Sequence changes in a minibinder against a DUF6389 family protein

The target was a bacterial DUF6389 family protein.

Target sequence: MTRDEYIQHVEAVLGEHTESATSRLAAALIDVPPKVQKVEIQIFVDQDGEGFLDVRVELVGPDLFVLNRAIATYAELFRTRMTEEGLEPALPLMEPGGESFSVHDTLTDCAATWLSTVWVKTRRTAFHIPIVVVSHDGYGATTPFNLDHPA

Starting binder sequence: SYYQAKSVIYLLLENPEYLDDLEAFLESSTPESQREFLRDMLSFLRKNYPEELEEEDFEIDEDDEEEMDKLYEIIVRFVLRNR

This is the structural model for those sequences.
Amino acid sequence: MTRDEYIQHVEAVLGEHTESATSRLAAALIDVPPKVQKVEIQIFVDQDGEGFLDVRVELVGPDLFVLNRAIATYAELFRTRMTEEGLEPALPLMEPGGESFSVHDTLTDCAATWLSTVWVKTRRTAFHIPIVVVSHDGYGATTPFNLDHPA
Amino acid sequence: SYYQAKSVIYLLLENPEYLDDLEAFLESSTPESQREFLRDMLSFLRKNYPEELEEEDFEIDEDDEEEMDKLYEIIVRFVLRNR
């Protein structure tokens, strides 16, 4: 599978989940307390496998665990799990190290692009707390970046 | 969950002042909820940072409610060493 073919498959699956992720992100951010210093949208890919994706919202500020308990119902914007039928949602399951391109970097950048679309669809015209899309494991060419950054 | 635990560990590494928040959270929650959370955090550390753990850290029974203080101490030590 070429990198462009992989991207097309990933974008198709993420696109099917855009409305759900938009609703969850909007709900997670509806009553953010003023003490919150930053919102992180975290992109995780599985280090032992390729094609797995988890995208989560985390609030950063004092009383960190209380803050995030309050949004826990909505915090998971996208998560794959392995089933007997393959990954669900059905992202392409890739053989580790089996491709000529980085699956982890490609998947991370696809998720980052998708999150920009999700953010626009929330229609938050004024949200003054920084929102950062981040890959803590260091994958992707486009992360970290701010969602509310003008340009 | 595993990714939730991973997220928290990275946030603590970037913001170690929130270790006090973790302590307060553990003191205010049920042992069952805290055990699941600390178990996931230790599982992440064992899998991804085995060289940062001491030999006895691999011998701790993460399902043993009486060893919760040890689980917490491992996480604090890891964050402080790697911040």

All structures, and the effect of every change, were inferred from computed predictions rather than measured.

Trial 1. After the binder change L22F+F25L, predicted affinity for the target was greatly reduced. Both positions, in the binder's second helix, had rested against target F65, and the variant could not be placed reliably. Since the swap kept both hydrophobic, the shape of each side chain probably mattered. The starting design was kept.

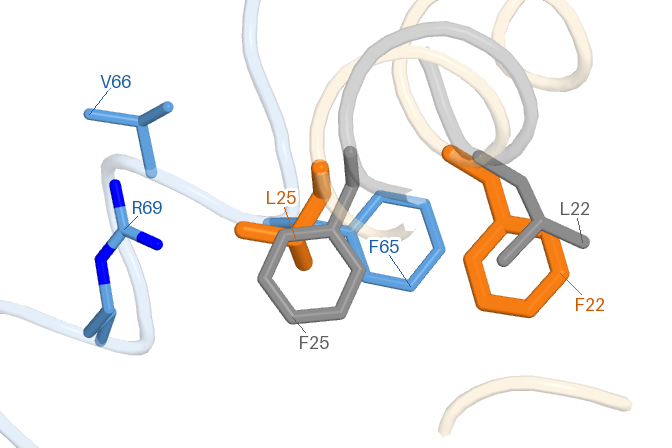
L22F+F25L laid onto the earlier pose, with old side chains in gray, new ones in orange, and target F65, V66 and R69 in blue. Dashes in these pictures mark polar contacts in a single prediction; the text follows the consensus of the predictions, so the two can differ.

Trial 2. Against the best design so far, Y10F+E56F was predicted to be worse and was dropped. Binder Y10, in the first helix, had touched target F44 and H136 and hydrogen-bonded to target D137, while binder E56 had no stable contact. Phenylalanine lacks the hydroxyl for that bond, a plausible cause, though the new pose was uncertain and neither change was tried alone.

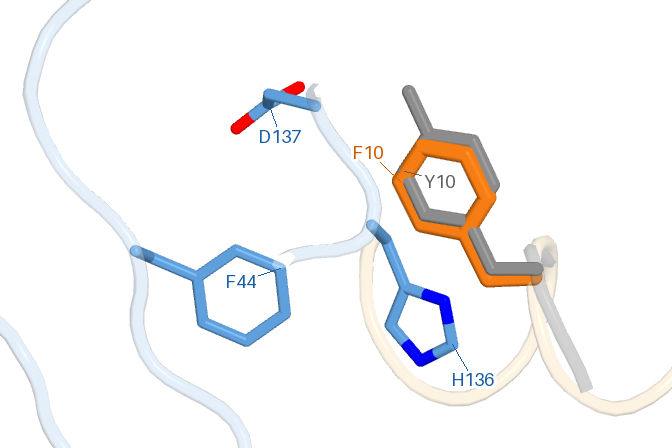
Y10F beside target F44, H136 and D137.

Trial 3. Within the binder, S7I+D21Y sharply decreased predicted affinity and was discarded. Binder S7, in the first helix, had hydrogen-bonded to target Q42 and E58, and binder D21, in the second, to the backbone of target D63 and L64. No dependable pose remained. Bulkier side chains may have been unable to reproduce these close polar contacts.

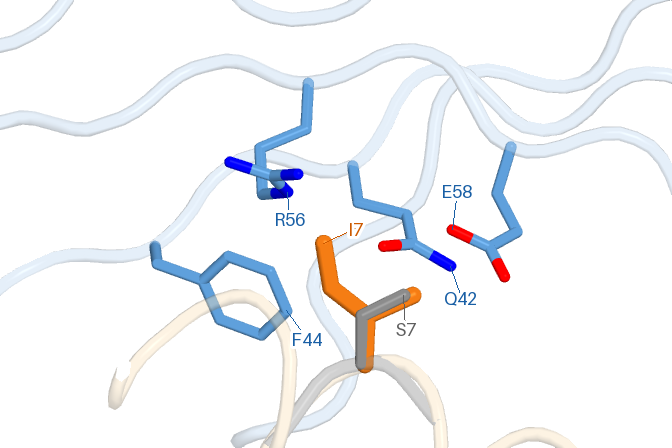
S7I laid onto the earlier pose, near target Q42, F44, R56 and E58.

Trial 4. For S7N+S29W+F37L, the computed verdict was strongly detrimental, and it was set aside. Binder S29, in a loop, had no lasting contact, and binder F37, in the third helix, only grazed target F65. With the new pose unresolved, suspicion fell on position 7, where asparagine, although polar, may have been too long to replace serine's hydrogen bonds.

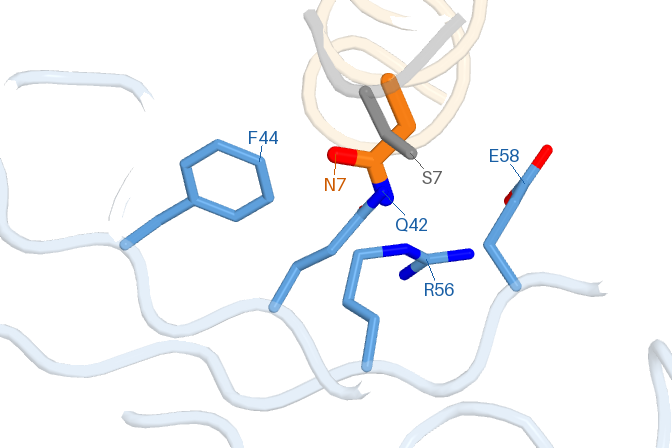
S7N laid onto the earlier pose, near target Q42, F44, R56 and E58.

Trial 5. Y3W+K6Y+Y10R+D21S was expected to weaken the complex greatly and was not kept. Binder Y3, K6 and Y10 had all lain against target F44, with K6 also forming a salt bridge to target D137. The variant had no reliable placement. It altered this whole first-helix stripe along with the backbone-binding D21, so no single change could be blamed.

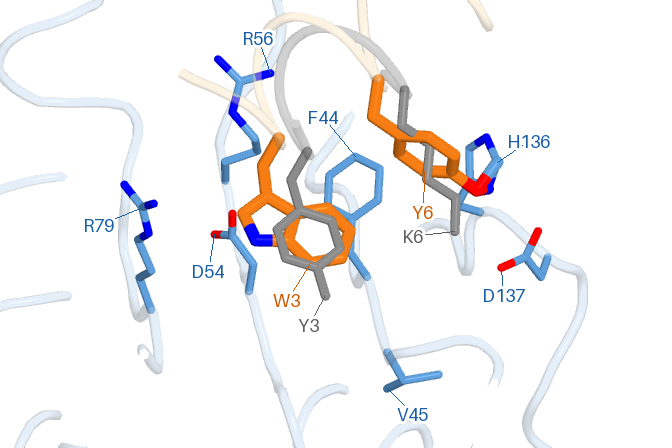
Y3W+K6Y near target F44, D54 and D137.

Trial 6. After Y3V+L11P+L22F+F25D, predicted affinity fell steeply, and the variant was rejected. Binder Y3 had contacted target F44 and D54, and binder L11 target E58 and L64. The new pose was uncertain, but there were several likely liabilities: valine has less reach than tyrosine, proline disrupts helices, and aspartate put a charge where a ring had met target F65.

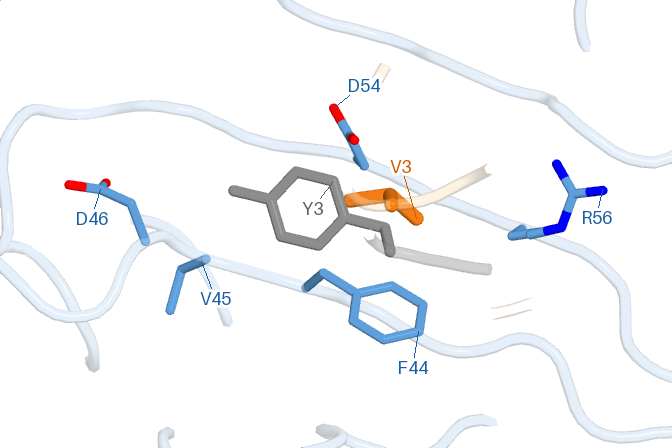
Y3V near target F44, D54 and R56.

Trial 7. Compared with the best design so far, D21P was predicted to be far worse and was dropped. Proline cannot make the side-chain hydrogen bonds that binder D21 made to the backbone of target D63 and L64, and it may also have distorted the second helix. No convincing pose emerged, even though the change removed a like charge beside target D63.

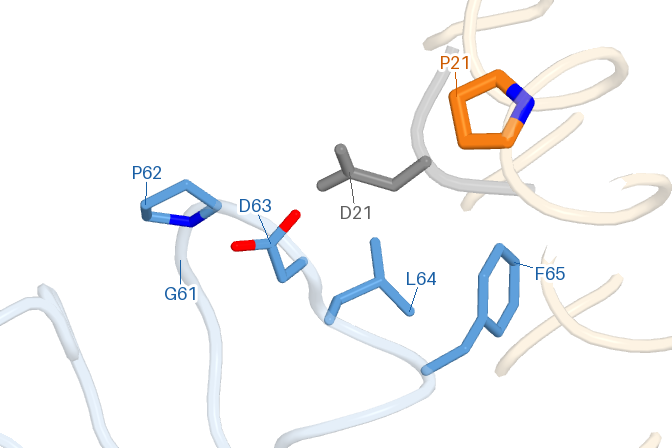
D21P beside target D63, L64 and F65.

Trial 8. Within the binder, Q4E+F37E increased predicted affinity and was carried forward. In the first helix, binder Q4 had simply leaned on target R56, whereas E4 formed a salt bridge with it. Binder position 37 only brushed target F65 before and after. The new charge pair was the likelier source of the gain, although it was not isolated.

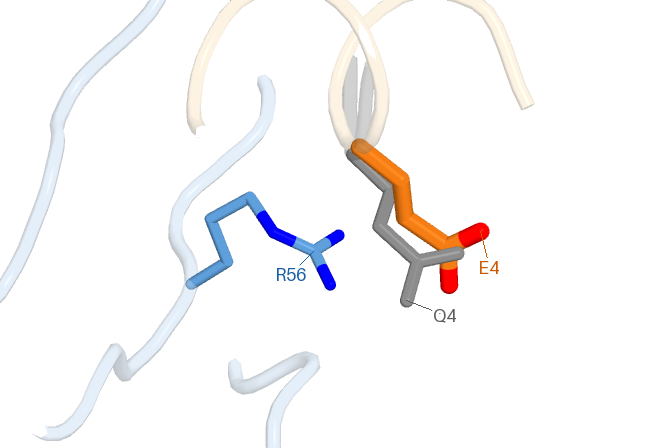
Q4E beside target R56.

Trial 9. The computed verdict on Y18Q+L22I+E37H was strongly detrimental, so it was discarded. Binder Y18, in the second helix, had covered target V60, G61 and L64 and hydrogen-bonded to target Q37 and the G61 backbone. The other two positions lay by target F65. Losing the broad ring may have hurt, but the variant's placement was too uncertain to tell.

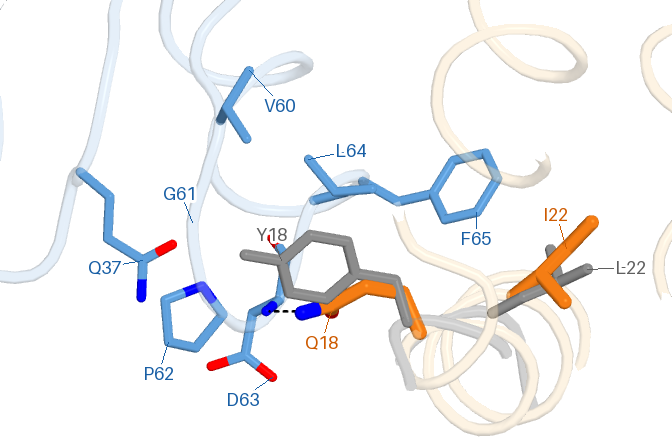
Y18Q+L22I near target Q37, G61, L64 and F65.

Trial 10. V8G was expected to strengthen the complex and was kept. This first-helix position gave up most of its contact with target F65. Binder M41 now reached that ring, binder E14 settled against target H136, and binder Y18 against target P62. Binder S7 lost its bond to target Q42, and binder D21 its contact with target F65. The benefit may have come from this wider resettling.

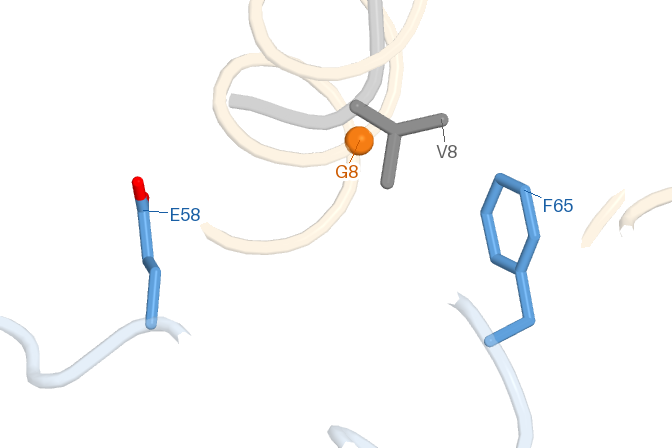
V8G near target E58 and F65.

Trial 11. Predicted affinity after Y3R+Y10V+Y18I+E37R was greatly reduced, and the variant was dropped. It removed three interface tyrosines and reversed the charge of binder E37, which by then formed a salt bridge with target R69. No trustworthy pose was found. Lost aromatic contacts and repulsion from the target's arginines could both have contributed.

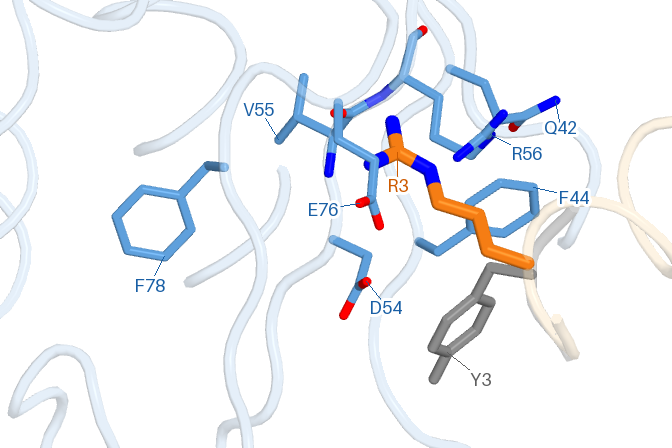
Y3R laid onto the earlier pose, near target F44, D54 and R56.

Trial 12. Against the best design so far, L11Q+F25W was predicted to be far worse and was rejected. Binder L11 had rested on target E58 and L64, and binder F25 on target F65, V66 and R69. The new arrangement was unresolved. Glutamine may have been too polar beside target L64, or tryptophan too large for its site.

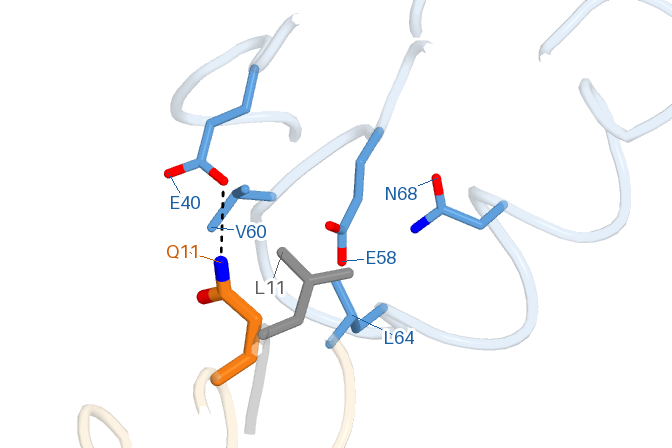
L11Q near target E58, V60 and L64.

Trial 13. Within the binder, G8Y increased predicted affinity and was adopted. Where glycine had scarcely reached target F65, tyrosine lay against both F65 and target N68, and the added surface plausibly helped. Glycine had outdone valine and tyrosine now outdone glycine in turn, so size alone did not explain this position.

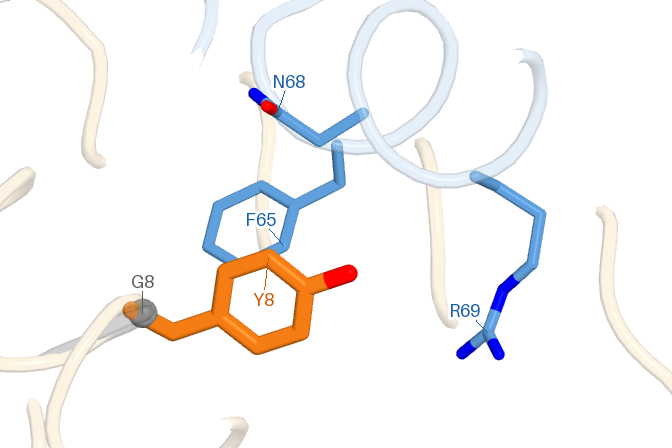
G8Y beside target F65, N68 and R69.

Trial 14. For Y3K+K6R+S7G+E14D, the computed verdict was strongly detrimental, and it was not retained. Binder Y3, K6 and S7 had all touched target F44, and binder E14 target H136. The variant could not be positioned with confidence. K6R and E14D preserved charge, so losing the Y3 ring or the S7 bond to target E58 seemed more suspect, though neither was isolated.

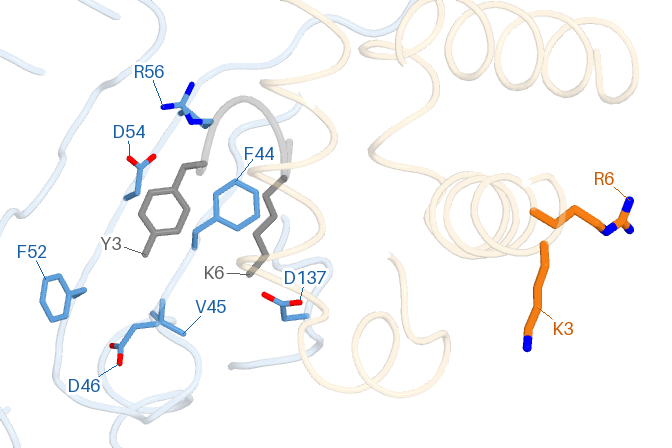
Y3K+K6R laid onto the earlier pose, near target F44, D54 and D137.

Trial 15. M41F+E66D was expected to weaken the complex greatly and was discarded. Binder M41, in the third helix, had pressed against target F65, which phenylalanine only skimmed. Binder position 66, in a loop, had no stable contact in either form. Flexible methionine probably fitted a space that a rigid ring could not.

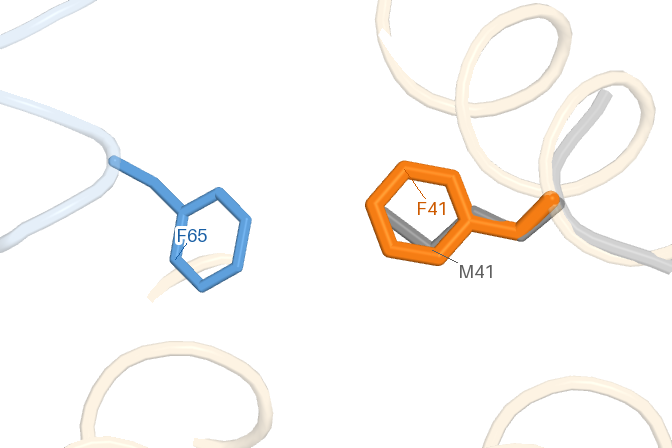
M41F beside target F65.

Trial 16. After L11A+L12M+S33E+E59D, predicted affinity improved, and all four changes were kept. Binder A11 retained only a light touch on target L64, M12 preserved leucine's contact with target F65, third-helix E33 gained a salt bridge to target R69, and binder position 59 still made no lasting contact. Among other shifts, binder S7 regained its bond to target Q42, while binder S7 and Y10 left target F44. Either the charge pair or the repacking could have been responsible.

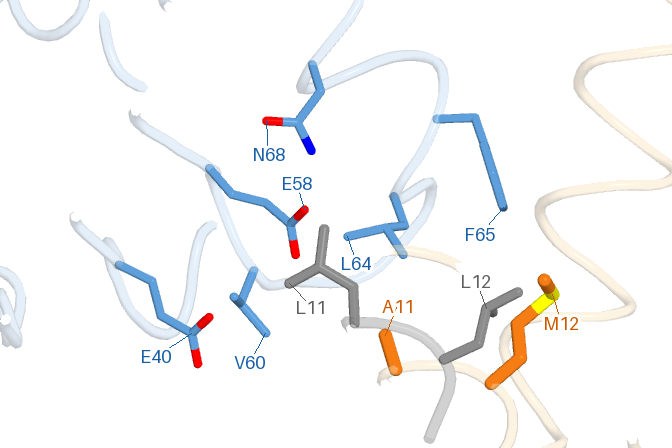
L11A+L12M near target E58, L64 and F65.

Trial 17. Compared with the best design so far, Y8G+S29L+S43R was predicted to be better and was carried forward. Binder position 8 surrendered its packing against target E58, L64 and F65, binder L29 and R43 made no stable contacts, and binder E33 lost its salt bridge. Meanwhile, binder Y10 gained packing against target F44 and D137, and binder F25 against target V66. These mixed shifts did not clearly explain the gain.

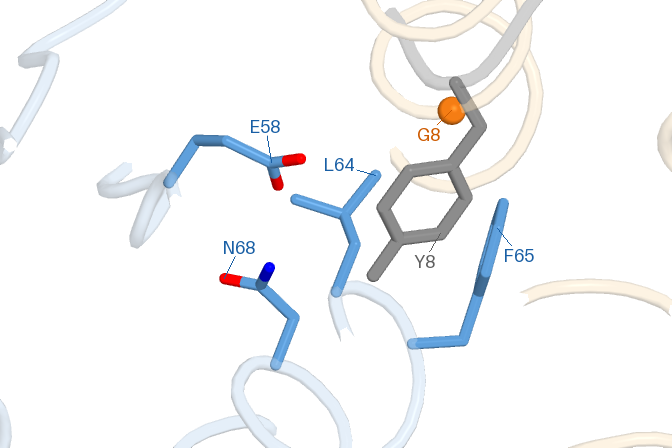
Y8G near target E58, L64, F65 and N68.

Trial 18. Within the binder, Y10L+D21E+L22I+E37L sharply decreased predicted affinity and was dropped. The leucines could supply neither the hydrogen bond from binder Y10 to target D137 nor the salt bridge from binder E37 to target R69. Glutamate may also have overshot the target backbone that D21 held. With no reliable pose, the causes could not be separated.

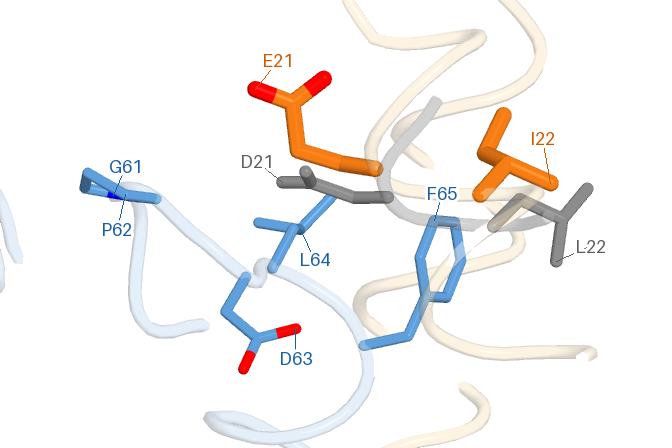
D21E+L22I laid onto the earlier pose, near target D63, L64 and F65.

Trial 19. The computed verdict on binder F44V was strongly detrimental, and it was rejected. This third-helix position had no lasting target contact before or after. Yet binder S7 lost its bond to target Q42, and binder Y10 lost both its bond to target D137 and its contact with the target's own F44. The large ring may have supported the first helix from within the binder's fold.

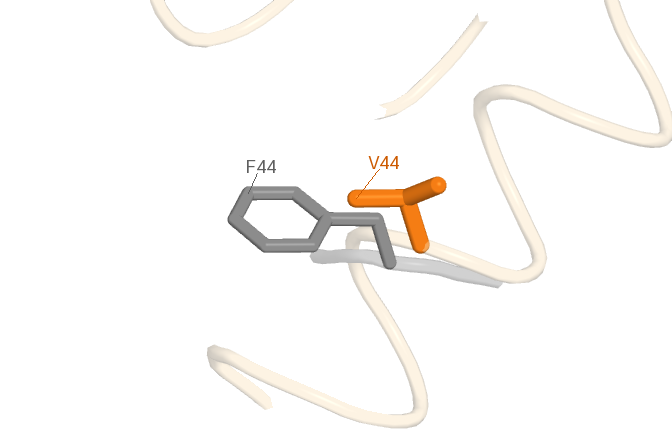
Binder F44V, with no target residue close enough to be drawn.

The best design overall came from trial 17 and was predicted to bind far better than the start, with a confidently modelled interface. It carried Q4E+V8G+L11A+L12M+S29L+S33E+F37E+S43R+E59D.

Final binder sequence: SYYEAKSGIYAMLENPEYLDDLEAFLESLTPEEQREELRDMLRFLRKNYPEELEEEDFDIDEDDEEEMDKLYEIIVRFVLRNR

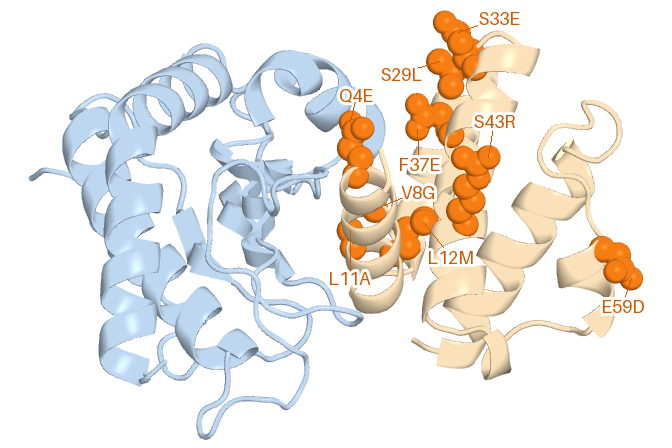
The final complex, with the target in pale blue, the binder in pale orange, and side chains that differ from the start as orange spheres.

The predictions favored a binder that covered two target phenylalanines and made polar contacts around them. At target F44, this meant tyrosines at binder positions 3 and 10 and lysine at 6, with binder K6 and Y10 also bonding to target D137. Nearby, the small hydroxyl side chain of binder S7 reached target Q42 and R56. At target F65, it meant a hydrophobic cluster of binder M12, L22, F25 and M41, with an aromatic Y18 and a short, acidic D21 holding the adjacent target backbone.

Acidic side chains facing target R56 and R69 also accompanied predicted gains. In the final model, binder E4 lay against target R56, binder E37 paired with target R69, and the untested binder K47 paired with target D48. Binder position 8 accommodated glycine or tyrosine, and position 11 tolerated alanine.

The clearest things to avoid, each tested alone, were proline at binder position 21 and shrinking binder F44 to valine. The predictions also disfavored variants that replaced binder S7, Y3, Y10 or Y18, or reshaped binder L22, F25 or M41, although that evidence came only from combined changes.